# Shaping a minibinder against At2g32090

The target was the flowering-plant protein At2g32090/F22D22.16: MASLGHIARESSDITRLAQFYKEVFGFEEIESPDFGDLQVVWLNLPGAFAMHIIQRNPSTNLPEGPYSATSAVKDPSHLPMGHHICFSVPNFDSFLHSLKEKGIETFQKSLPDGKVKQVFFFDPDGNGLEVASRS

The starting design was a helical minibinder of 92 residues: MSRRERREALRAERRAAIRSIRRLYRRYGEEGFARFIERFGEWRLEFLVDVLERYLDRVKDGDDPESRRAARIARRLIRQARRLLRALRRAR

Here is the predicted structure of the unmutated complex.
């Protein structure tokens, strides 16, 4: 059975992005290889998966994602139909309040019976995120 | 981008590659790559070789002493890493 090993993210500001995932989701910074001018920050979410943040190189000949560092305008109400990663958290309401305290723009969604709660938002580089809870 | 700006960018890339090669030599030159593989795995060492080859490409045609020294160091590191990777592949 496959499992998620890591997600890689290209970033124009690897420190800012790493801090976001540490503060918002509880990722921990772990030792990364030294690749010289190719700057990286490795994070781990205990019991889940790792995230590898890589300094964006403008000369890379790979396509950028729609929500990468080049996205200029972001509206989280589009994320239910867009690219995103969904996390689960122990307490949805506490998590939602923490996002609002940090000034993060959100789009909330719930099923009519209130048993499923969802919040959509972006990381600082414009990558789409969801947190969902099922009661 | 102008021709002048492009030439300045290339010189900056060469200087950055020199610094990177020197840093990697301080980090791995005497220790070698056995601990690197233990911590990060063989595939990460293969990737580091690719990175070193890109740095080497940026410095190999420089005619100044710093570029030539950096090229020799990069080649040495690449040979060390490839030798270890080859030995590990044979042992499997």
């Amino acid at each position: 059975m496959a499992s998620l090993g890591h997600i890689a993210r290209e970033s124009s500001d690897i420190t800012r992005l790493a801090q976001f995932y540490k503060e918002v989701f509880g990722f921990e910074e772990i030792e990364s290889p030294d690749f010289g001018d190719l700057q990286v920050v490795w994070l781990n979410l205990p019991g889940a998966f790792a995230m590898h943040i890589i300094q964006r190189n403008p000369s890379t000949n790979l396509p950028e994602g729609p929500y990468s560092a080049t996205s200029a305008v972001k509206d989280p109400s589009h994320l239910p139909m867009g690219h995103h990663i969904c996390f689960s958290v122990p307490n949805f309401d506490s998590f939602l309040h923490s996002l609002k305290e940090k000034g993060i723009e959100t789009f909330q969604k719930s099923l009519p019976d209130g048993k499923v709660k969802q919040v959509f938002f972006f990381d600082p580089d414009g990558n789409g995120l969801e947190v969902a809870s099922r009661s | 981008m102008s021709r002048r700006e492009r030439r300045e960018a290339l010189r900056a890339e060469r200087r950055a590659a020199i610094r990177s090669i020197r840093r990697l030599y301080r980090r791995y030159g005497e220790e070698g790559f056995a601990r690197f593989i233990e911590r990060f795995g063989e595939w990460r060492l293969e990737f580091l070789v690719d990175v070193l080859e890109r740095y080497l490409d940026r410095v190999k045609d420089g005619d100044d002493p710093e570029s030539r020294r950096a090229a020799r160091i990069a080649r040495r590191l690449i040979r060390q890493a490839r030798r270890l990777l080859r030995a590990l592949r044979r042992a499997r």

The site centred on the target's loop from E31 to L38, which mixes acidic side chains with the nonpolar P33, F35 and L38, and on W42 in a neighbouring strand. Binder helices 1 and 2 met the loop largely through polar contacts, while helix 3 lay against F35, L38 and W42.

All structures and outcomes here reflect a computer model's view of the interface, not laboratory measurements. Each mutant was made from, and compared with, the best design so far, called the working design. Mutations always refer to the binder.

## 1. R23->M + Y28->L + R39->L

In this binder, R23->M + Y28->L + R39->L sharply reduced predicted binding. R23 and R39 had formed salt bridges with target D34 and E31, and Y28 had hydrogen-bonded to the D34 backbone. Nonpolar replacements can do neither job, which may explain why the mutant could not be placed reliably.

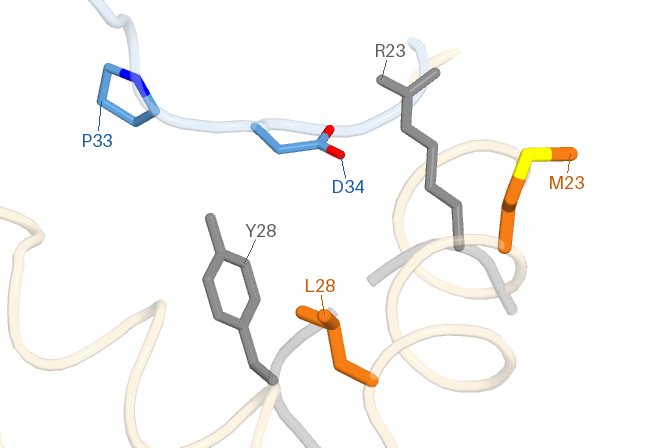
R23->M and Y28->L are laid onto the earlier pose near target P33 and D34, with old side chains gray, new ones orange and target residues blue. Dashes in these pictures mark polar contacts in a single prediction; some don't hold up in repeat predictions, and the text doesn't count them.

## 2. L24->I + W43->P

The change was L24->I + W43->P, and the binder's predicted hold became tighter. In helix 1, L24 had touched target D34, F35 and G36, whereas I24 concentrated on F35. Position 43 made no lasting contact before or after, but binder F47 gained packing against target W42. Proline often suits the start of a helix and may have settled helix 3. This mutant became the working design.

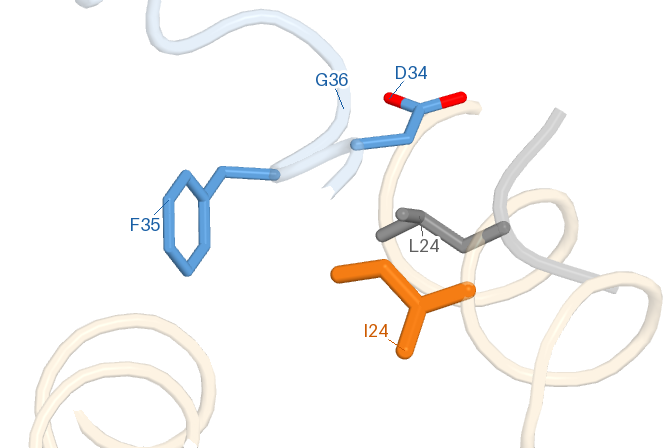
L24->I is shown beside target D34, F35 and G36.

## 3. S20->L + L48->I

When introduced, S20->L + L48->I strongly impaired predicted binding, leaving no dependable pose. S20 had rested against target G36 and hydrogen-bonded to the D37 backbone, while L48 had packed against F35. Leucine lacks serine's hydroxyl and may have crowded the loop, though the reshaped side chain at 48 could also have contributed.

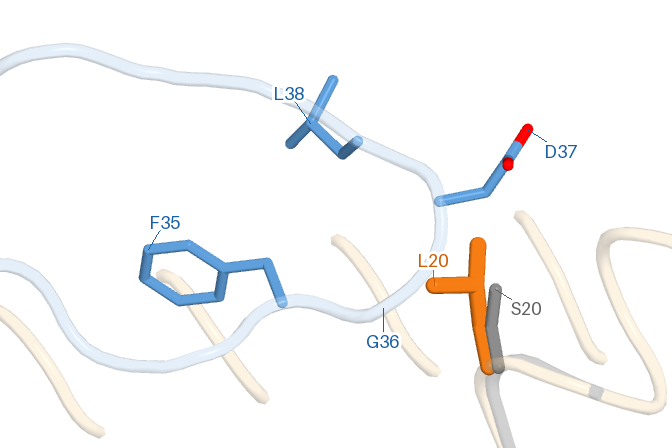
S20->L is overlaid on the earlier pose beside target F35 to L38.

## 4. R19->E + F40->Y

R19->E + F40->Y did not appreciably alter predicted binding. R19 had only grazed target D37, so reversing its charge apparently cost little in this pose. In the binder's loop, Y40 kept the aromatic packing against target E31, S32 and P33. Binder R23 picked up contacts with target G36, but the working design stayed unchanged.

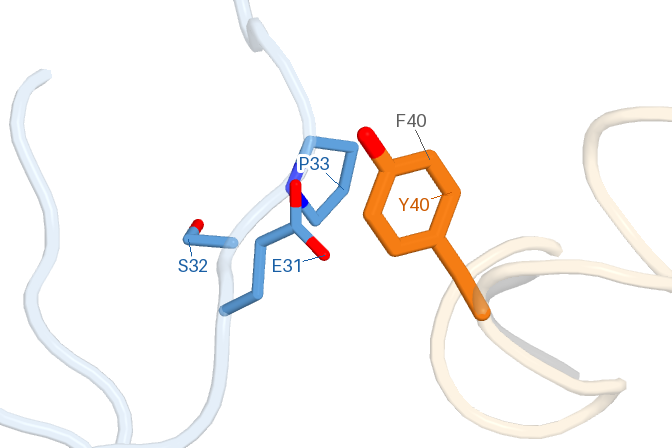
F40->Y is shown against target E31, S32 and P33.

## 5. S20->G + R23->K + R44->D

With S20->G + R23->K + R44->D, the modelled hold became tighter. The pose shifted. In helix 3, D44 kept arginine's contact with target W42, gave up P33 and gained a hydrogen bond to H52, whose ring can donate to a carboxylate. K23 preserved the salt bridge to target D34, while G20 lost serine's hydrogen bond and merely brushed the loop.

Binder R27 and Y28 let go of target D34, while I24 reached P33 and F36 reached E31 and S32. No mutation could be credited alone, and all three were carried forward.

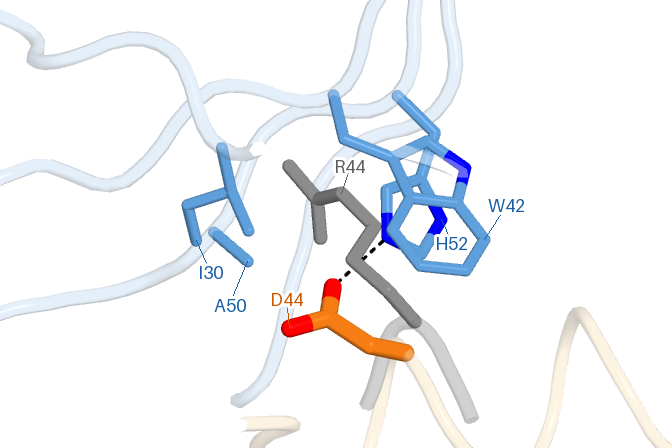
R44->D is shown near target W42, A50 and H52, with the old binder laid onto the new pose.

## 6. E46->Q + Y55->W

Introducing E46->Q + Y55->W had essentially no effect on predicted binding. Position 46 stayed out of steady contact. W55 traded tyrosine's hydrogen bond to the target F35 backbone for packing on that residue. Losses elsewhere, including the salt bridge between binder R19 and target D37, may have offset any gain. Neither mutation was kept.

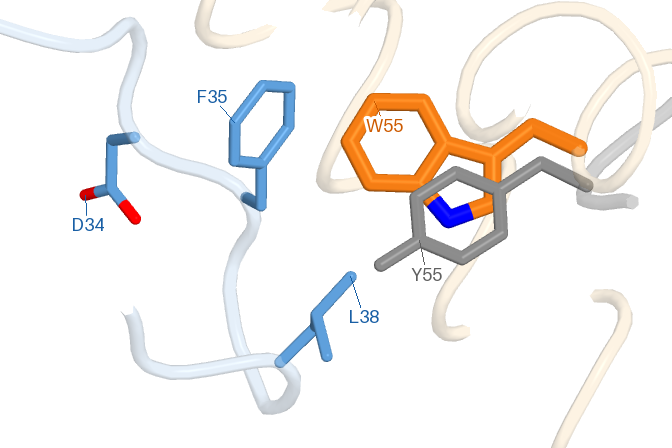
Y55->W is shown near target D34, F35 and L38.

## 7. R19->L + R54->Q

R19->L + R54->Q greatly reduced predicted binding, and no convincing complex emerged. R54 had no steady partner, but R19 now formed a salt bridge with target D37. Losing that pairing was the likelier cause. Mutant 4 had tolerated glutamate at 19, but before the pose shifted, when the contact was marginal.

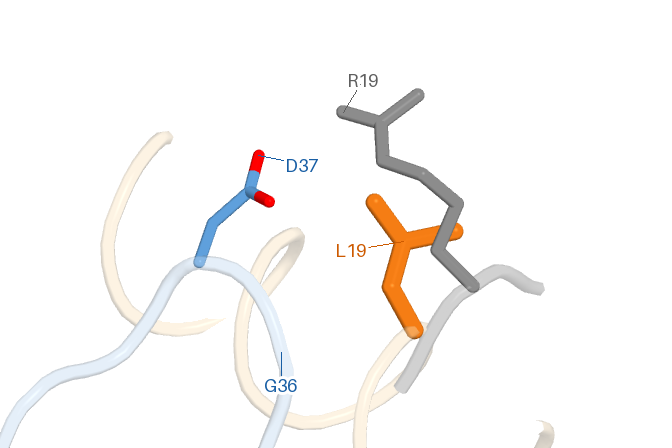
R19->L is overlaid on the earlier pose beside target G36 and D37.

## 8. P43->R + F47->V

After P43->R + F47->V, the predicted hold was far looser, with no trustworthy pose. P43 had come to sit against target H6 and A50. F47 had occupied a largely nonpolar pocket lined by target F35, L38, V40, W42, H52 and I54. Valine probably underfilled that pocket, and arginine may have fitted poorly in proline's compact space.

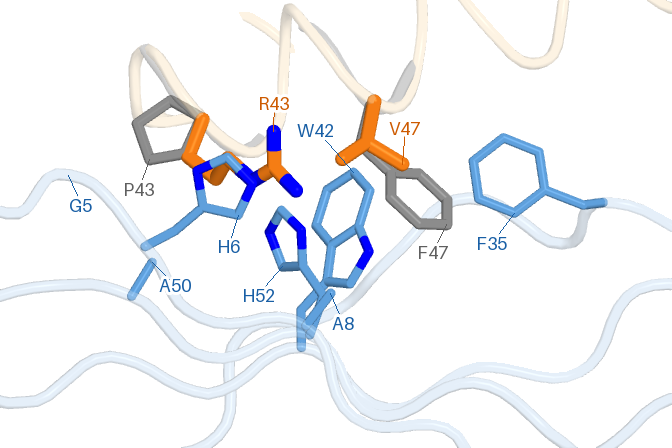
F47->V and P43->R are laid onto the earlier pose among target H6, F35, W42, A50 and H52.

## 9. F40->I + F47->H + V51->I

The combination F40->I + F47->H + V51->I severely impaired modelled binding and left the binder's placement uncertain. F40 had packed against target P33 and W42, and V51 against F35 and L38. Isoleucine removed a flat ring at 40 and added bulk at 51, while histidine brought polarity into the pocket. Any of these could have been responsible.

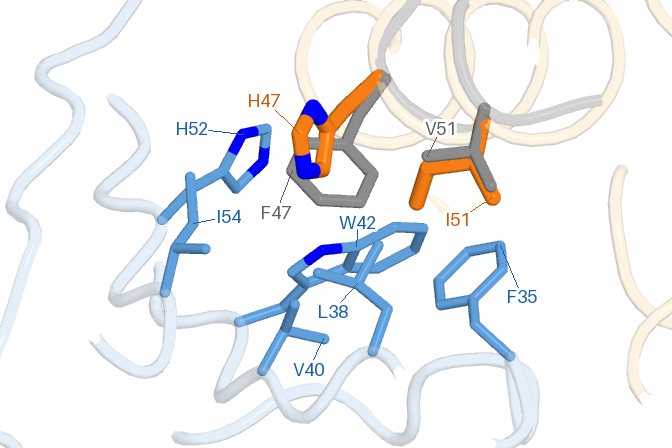
F47->H and V51->I are overlaid on the earlier pose near target F35, L38, V40 and W42.

## 10. G20->T + F40->D

In this binder, G20->T + F40->D reduced predicted binding sharply, with no reliable pose. Threonine added a branched side chain where glycine had skimmed target D34 to G36. Aspartate replaced a ring packed against target P33 and W42 with a charge near an acidic loop. Crowding and lost packing were both plausible causes.

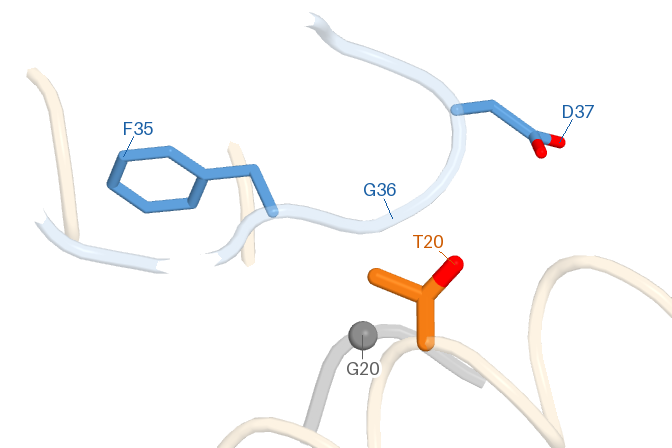
G20->T is shown beside target F35, G36 and D37.

## 11. R39->K + F47->V + Y55->F

The change was R39->K + F47->V + Y55->F, and the computed hold became much looser. No credible arrangement was found. R39 had only brushed target E31, and lysine kept its charge. Phenylalanine at 55 removed the hydroxyl bonded to the target F35 backbone. As in mutant 8, however, suspicion fell on valine leaving the pocket underfilled.

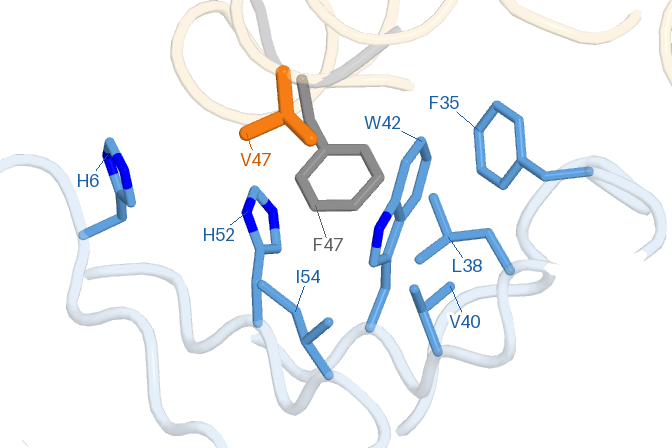
F47->V is laid onto the earlier pose among target F35, V40, W42, H52 and I54.

## 12. P43->W + V51->I

When introduced, P43->W + V51->I strongly impaired predicted binding, and the complex became ill-defined. The starting design had accommodated W43 away from the target, but this position now lay against target H6 and A50, perhaps with too little room for the ring. I51 may also have disturbed valine's fit against target F35 and L38.

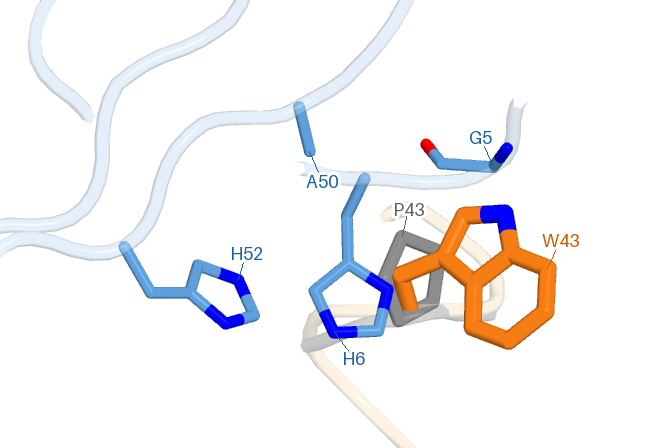
P43->W is shown near target G5, H6, A50 and H52.

## 13. A16->S + Y55->F

A16->S + Y55->F boosted predicted binding. In helix 1, A16 had scarcely reached target D37, whereas S16 packed against it and supplied a hydrogen bond. F55 exchanged tyrosine's backbone hydrogen bond for packing on target F35, and binder F47 lost touch with L38. The mutations' shares could not be separated, but F55 was evidently tolerated, strengthening the case against valine in mutant 11. Both entered the working design.

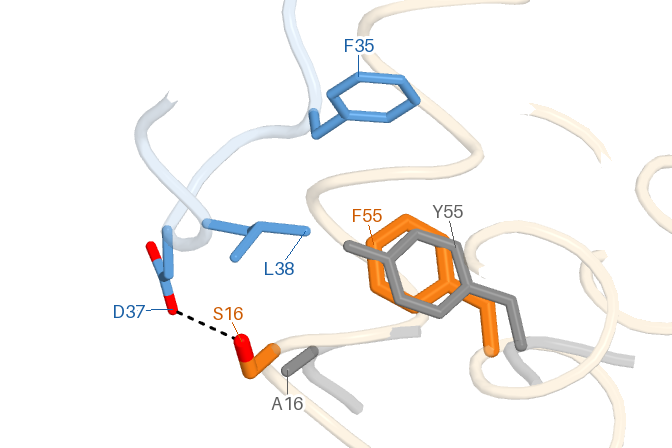
Y55->F and A16->S are shown with target F35, D37 and L38.

## 14. V51->I + L77->R

With V51->I + L77->R, the predicted hold was far looser and the pose unresolved. L77, in helix 4, had no steady target contact, so arginine there may have upset the binder's own fold. Alternatively, the extra carbon of I51 crowded target F35 and L38, a reading consistent with mutants 9 and 12.

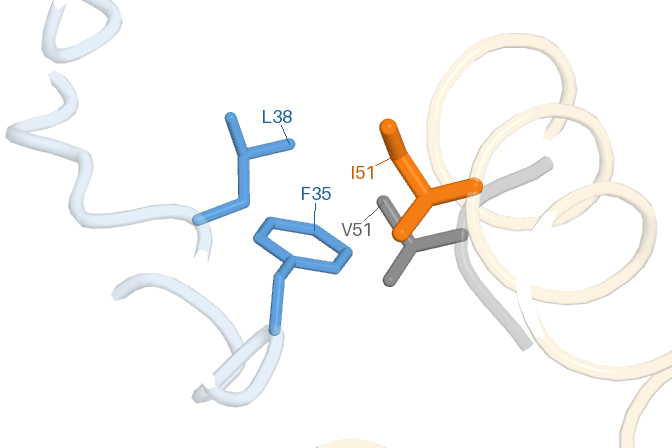
V51->I is shown against target F35 and L38.

## 15. D44->F + F47->M

Introducing D44->F + F47->M badly impaired computed binding, leaving no settled complex. Phenylalanine at 44 could not reproduce aspartate's hydrogen bond to target H52. Methionine kept position 47 nonpolar, but its flexible chain may have been a poor substitute for a flat ring among target F35, W42 and H52.

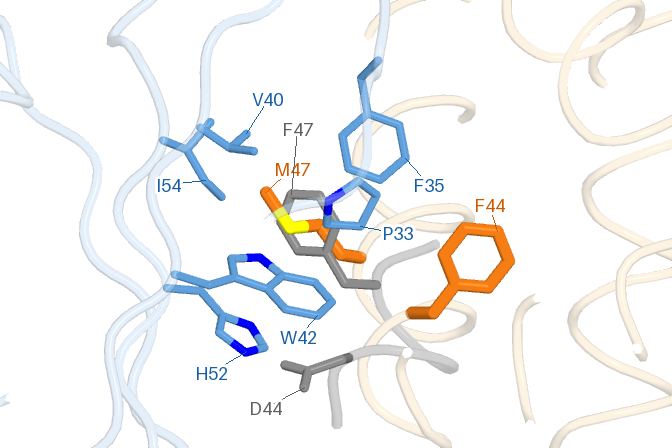
F47->M and D44->F are shown among target P33, F35, W42 and H52.

## 16. I24->M + V51->M

I24->M + V51->M greatly reduced predicted binding, and the binder could not be positioned with confidence. I24 had packed against target P33 and F35, and V51 against F35 and L38. Both replacements were nonpolar but longer, suggesting that shape mattered around F35 as well as hydrophobicity.

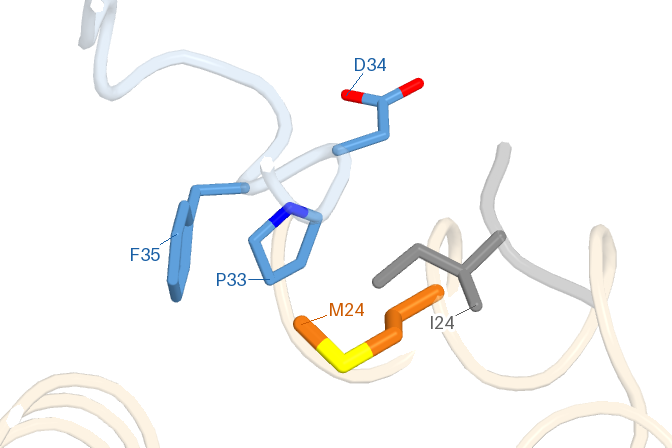
I24->M is shown beside target P33, D34 and F35.

## 17. P43->F + F55->Y

After P43->F + F55->Y, the modelled hold was much looser, with no dependable pose. Tyrosine at 55 had been compatible with earlier working designs, so the likelier cause was the ring replacing proline against target H6 and A50. Arginine and tryptophan at 43 had accompanied similar losses.

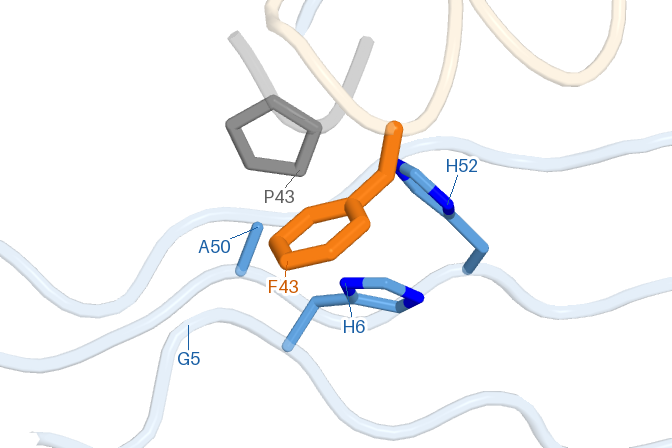
P43->F is overlaid on the earlier pose near target G5, H6, A50 and H52.

## 18. F36->Q + F47->N

The pair F36->Q + F47->N severely impaired predicted binding and gave no convincing complex. In helix 2, F36 had covered target E31, S32 and P33, while F47 had filled the pocket. Polar amides offer less nonpolar surface and are costly to bury without partners, so both contacts probably suffered.

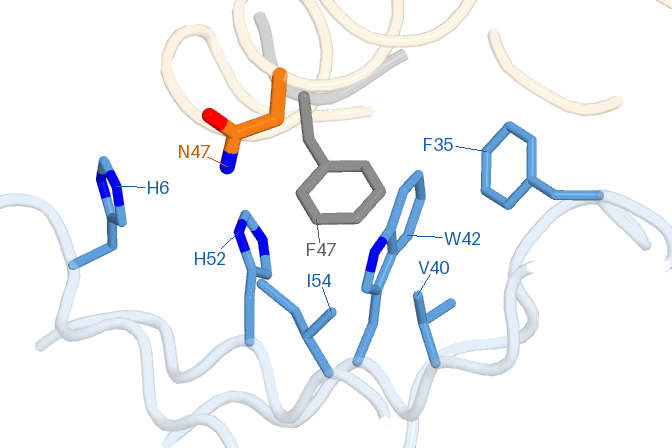
F47->N is laid onto the earlier pose among target F35, V40, W42, H52 and I54.

## 19. F47->L + F55->W

In this binder, F47->L + F55->W sharply reduced predicted binding, and no reliable placement remained. Both phenylalanines had packed against target F35. Tryptophan at 55 had been tolerated in mutant 6, which pointed toward leucine as an inadequate filler for the pocket, although the background had since changed.

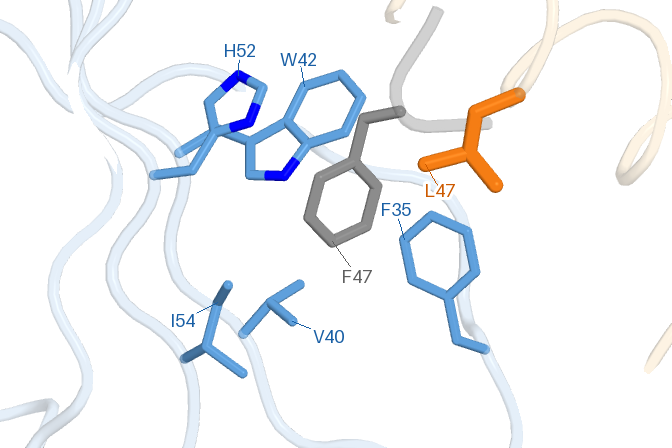
F47->L is shown among target F35, V40, W42, H52 and I54.

## What the predictions favor

The best design overall was mutant 13, carrying A16->S + S20->G + R23->K + L24->I + W43->P + R44->D + Y55->F. Its interface was modelled with confidence, and its predicted binding was far better than that of the starting design.

Its sequence was: MSRRERREALRAERRSAIRGIRKIYRRYGEEGFARFIERFGEPDLEFLVDVLERFLDRVKDGDDPESRRAARIARRLIRQARRLLRALRRAR

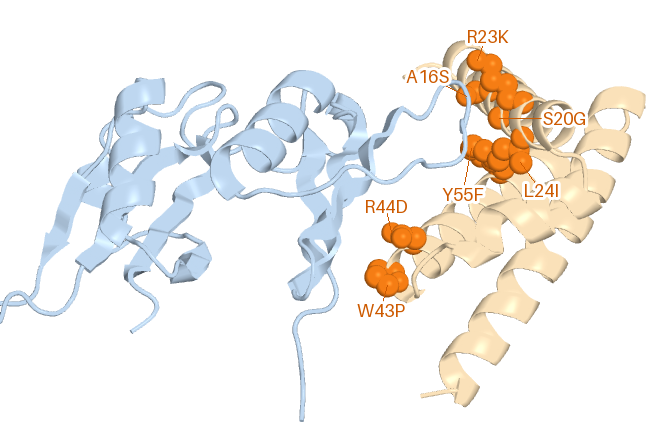
The whole final complex is shown with the target pale blue, the binder pale orange and side chains differing from the start as orange spheres.

The predictions favored a fitted nonpolar core. Binder F47 filled the pocket formed by target F35, V40, W42, H52 and I54, while I24, L48, V51 and F55 surrounded F35. Binder F36 and F40 covered target P33, and the compact P43 met H6 and A50.

Around that core, they favored complementary polar groups: binder S16 and R19 for target D37, K23 for D34, and D44 for H52. Glycine at 20 left room for the target's loop.

The changes to avoid appeared to be replacing F47, enlarging positions 20, 43 or 51, removing the rings at 36 and 40, and exchanging the paired charges for nonpolar side chains. Because these mutations were always tried in combination, each preference remained an inference from the predictions.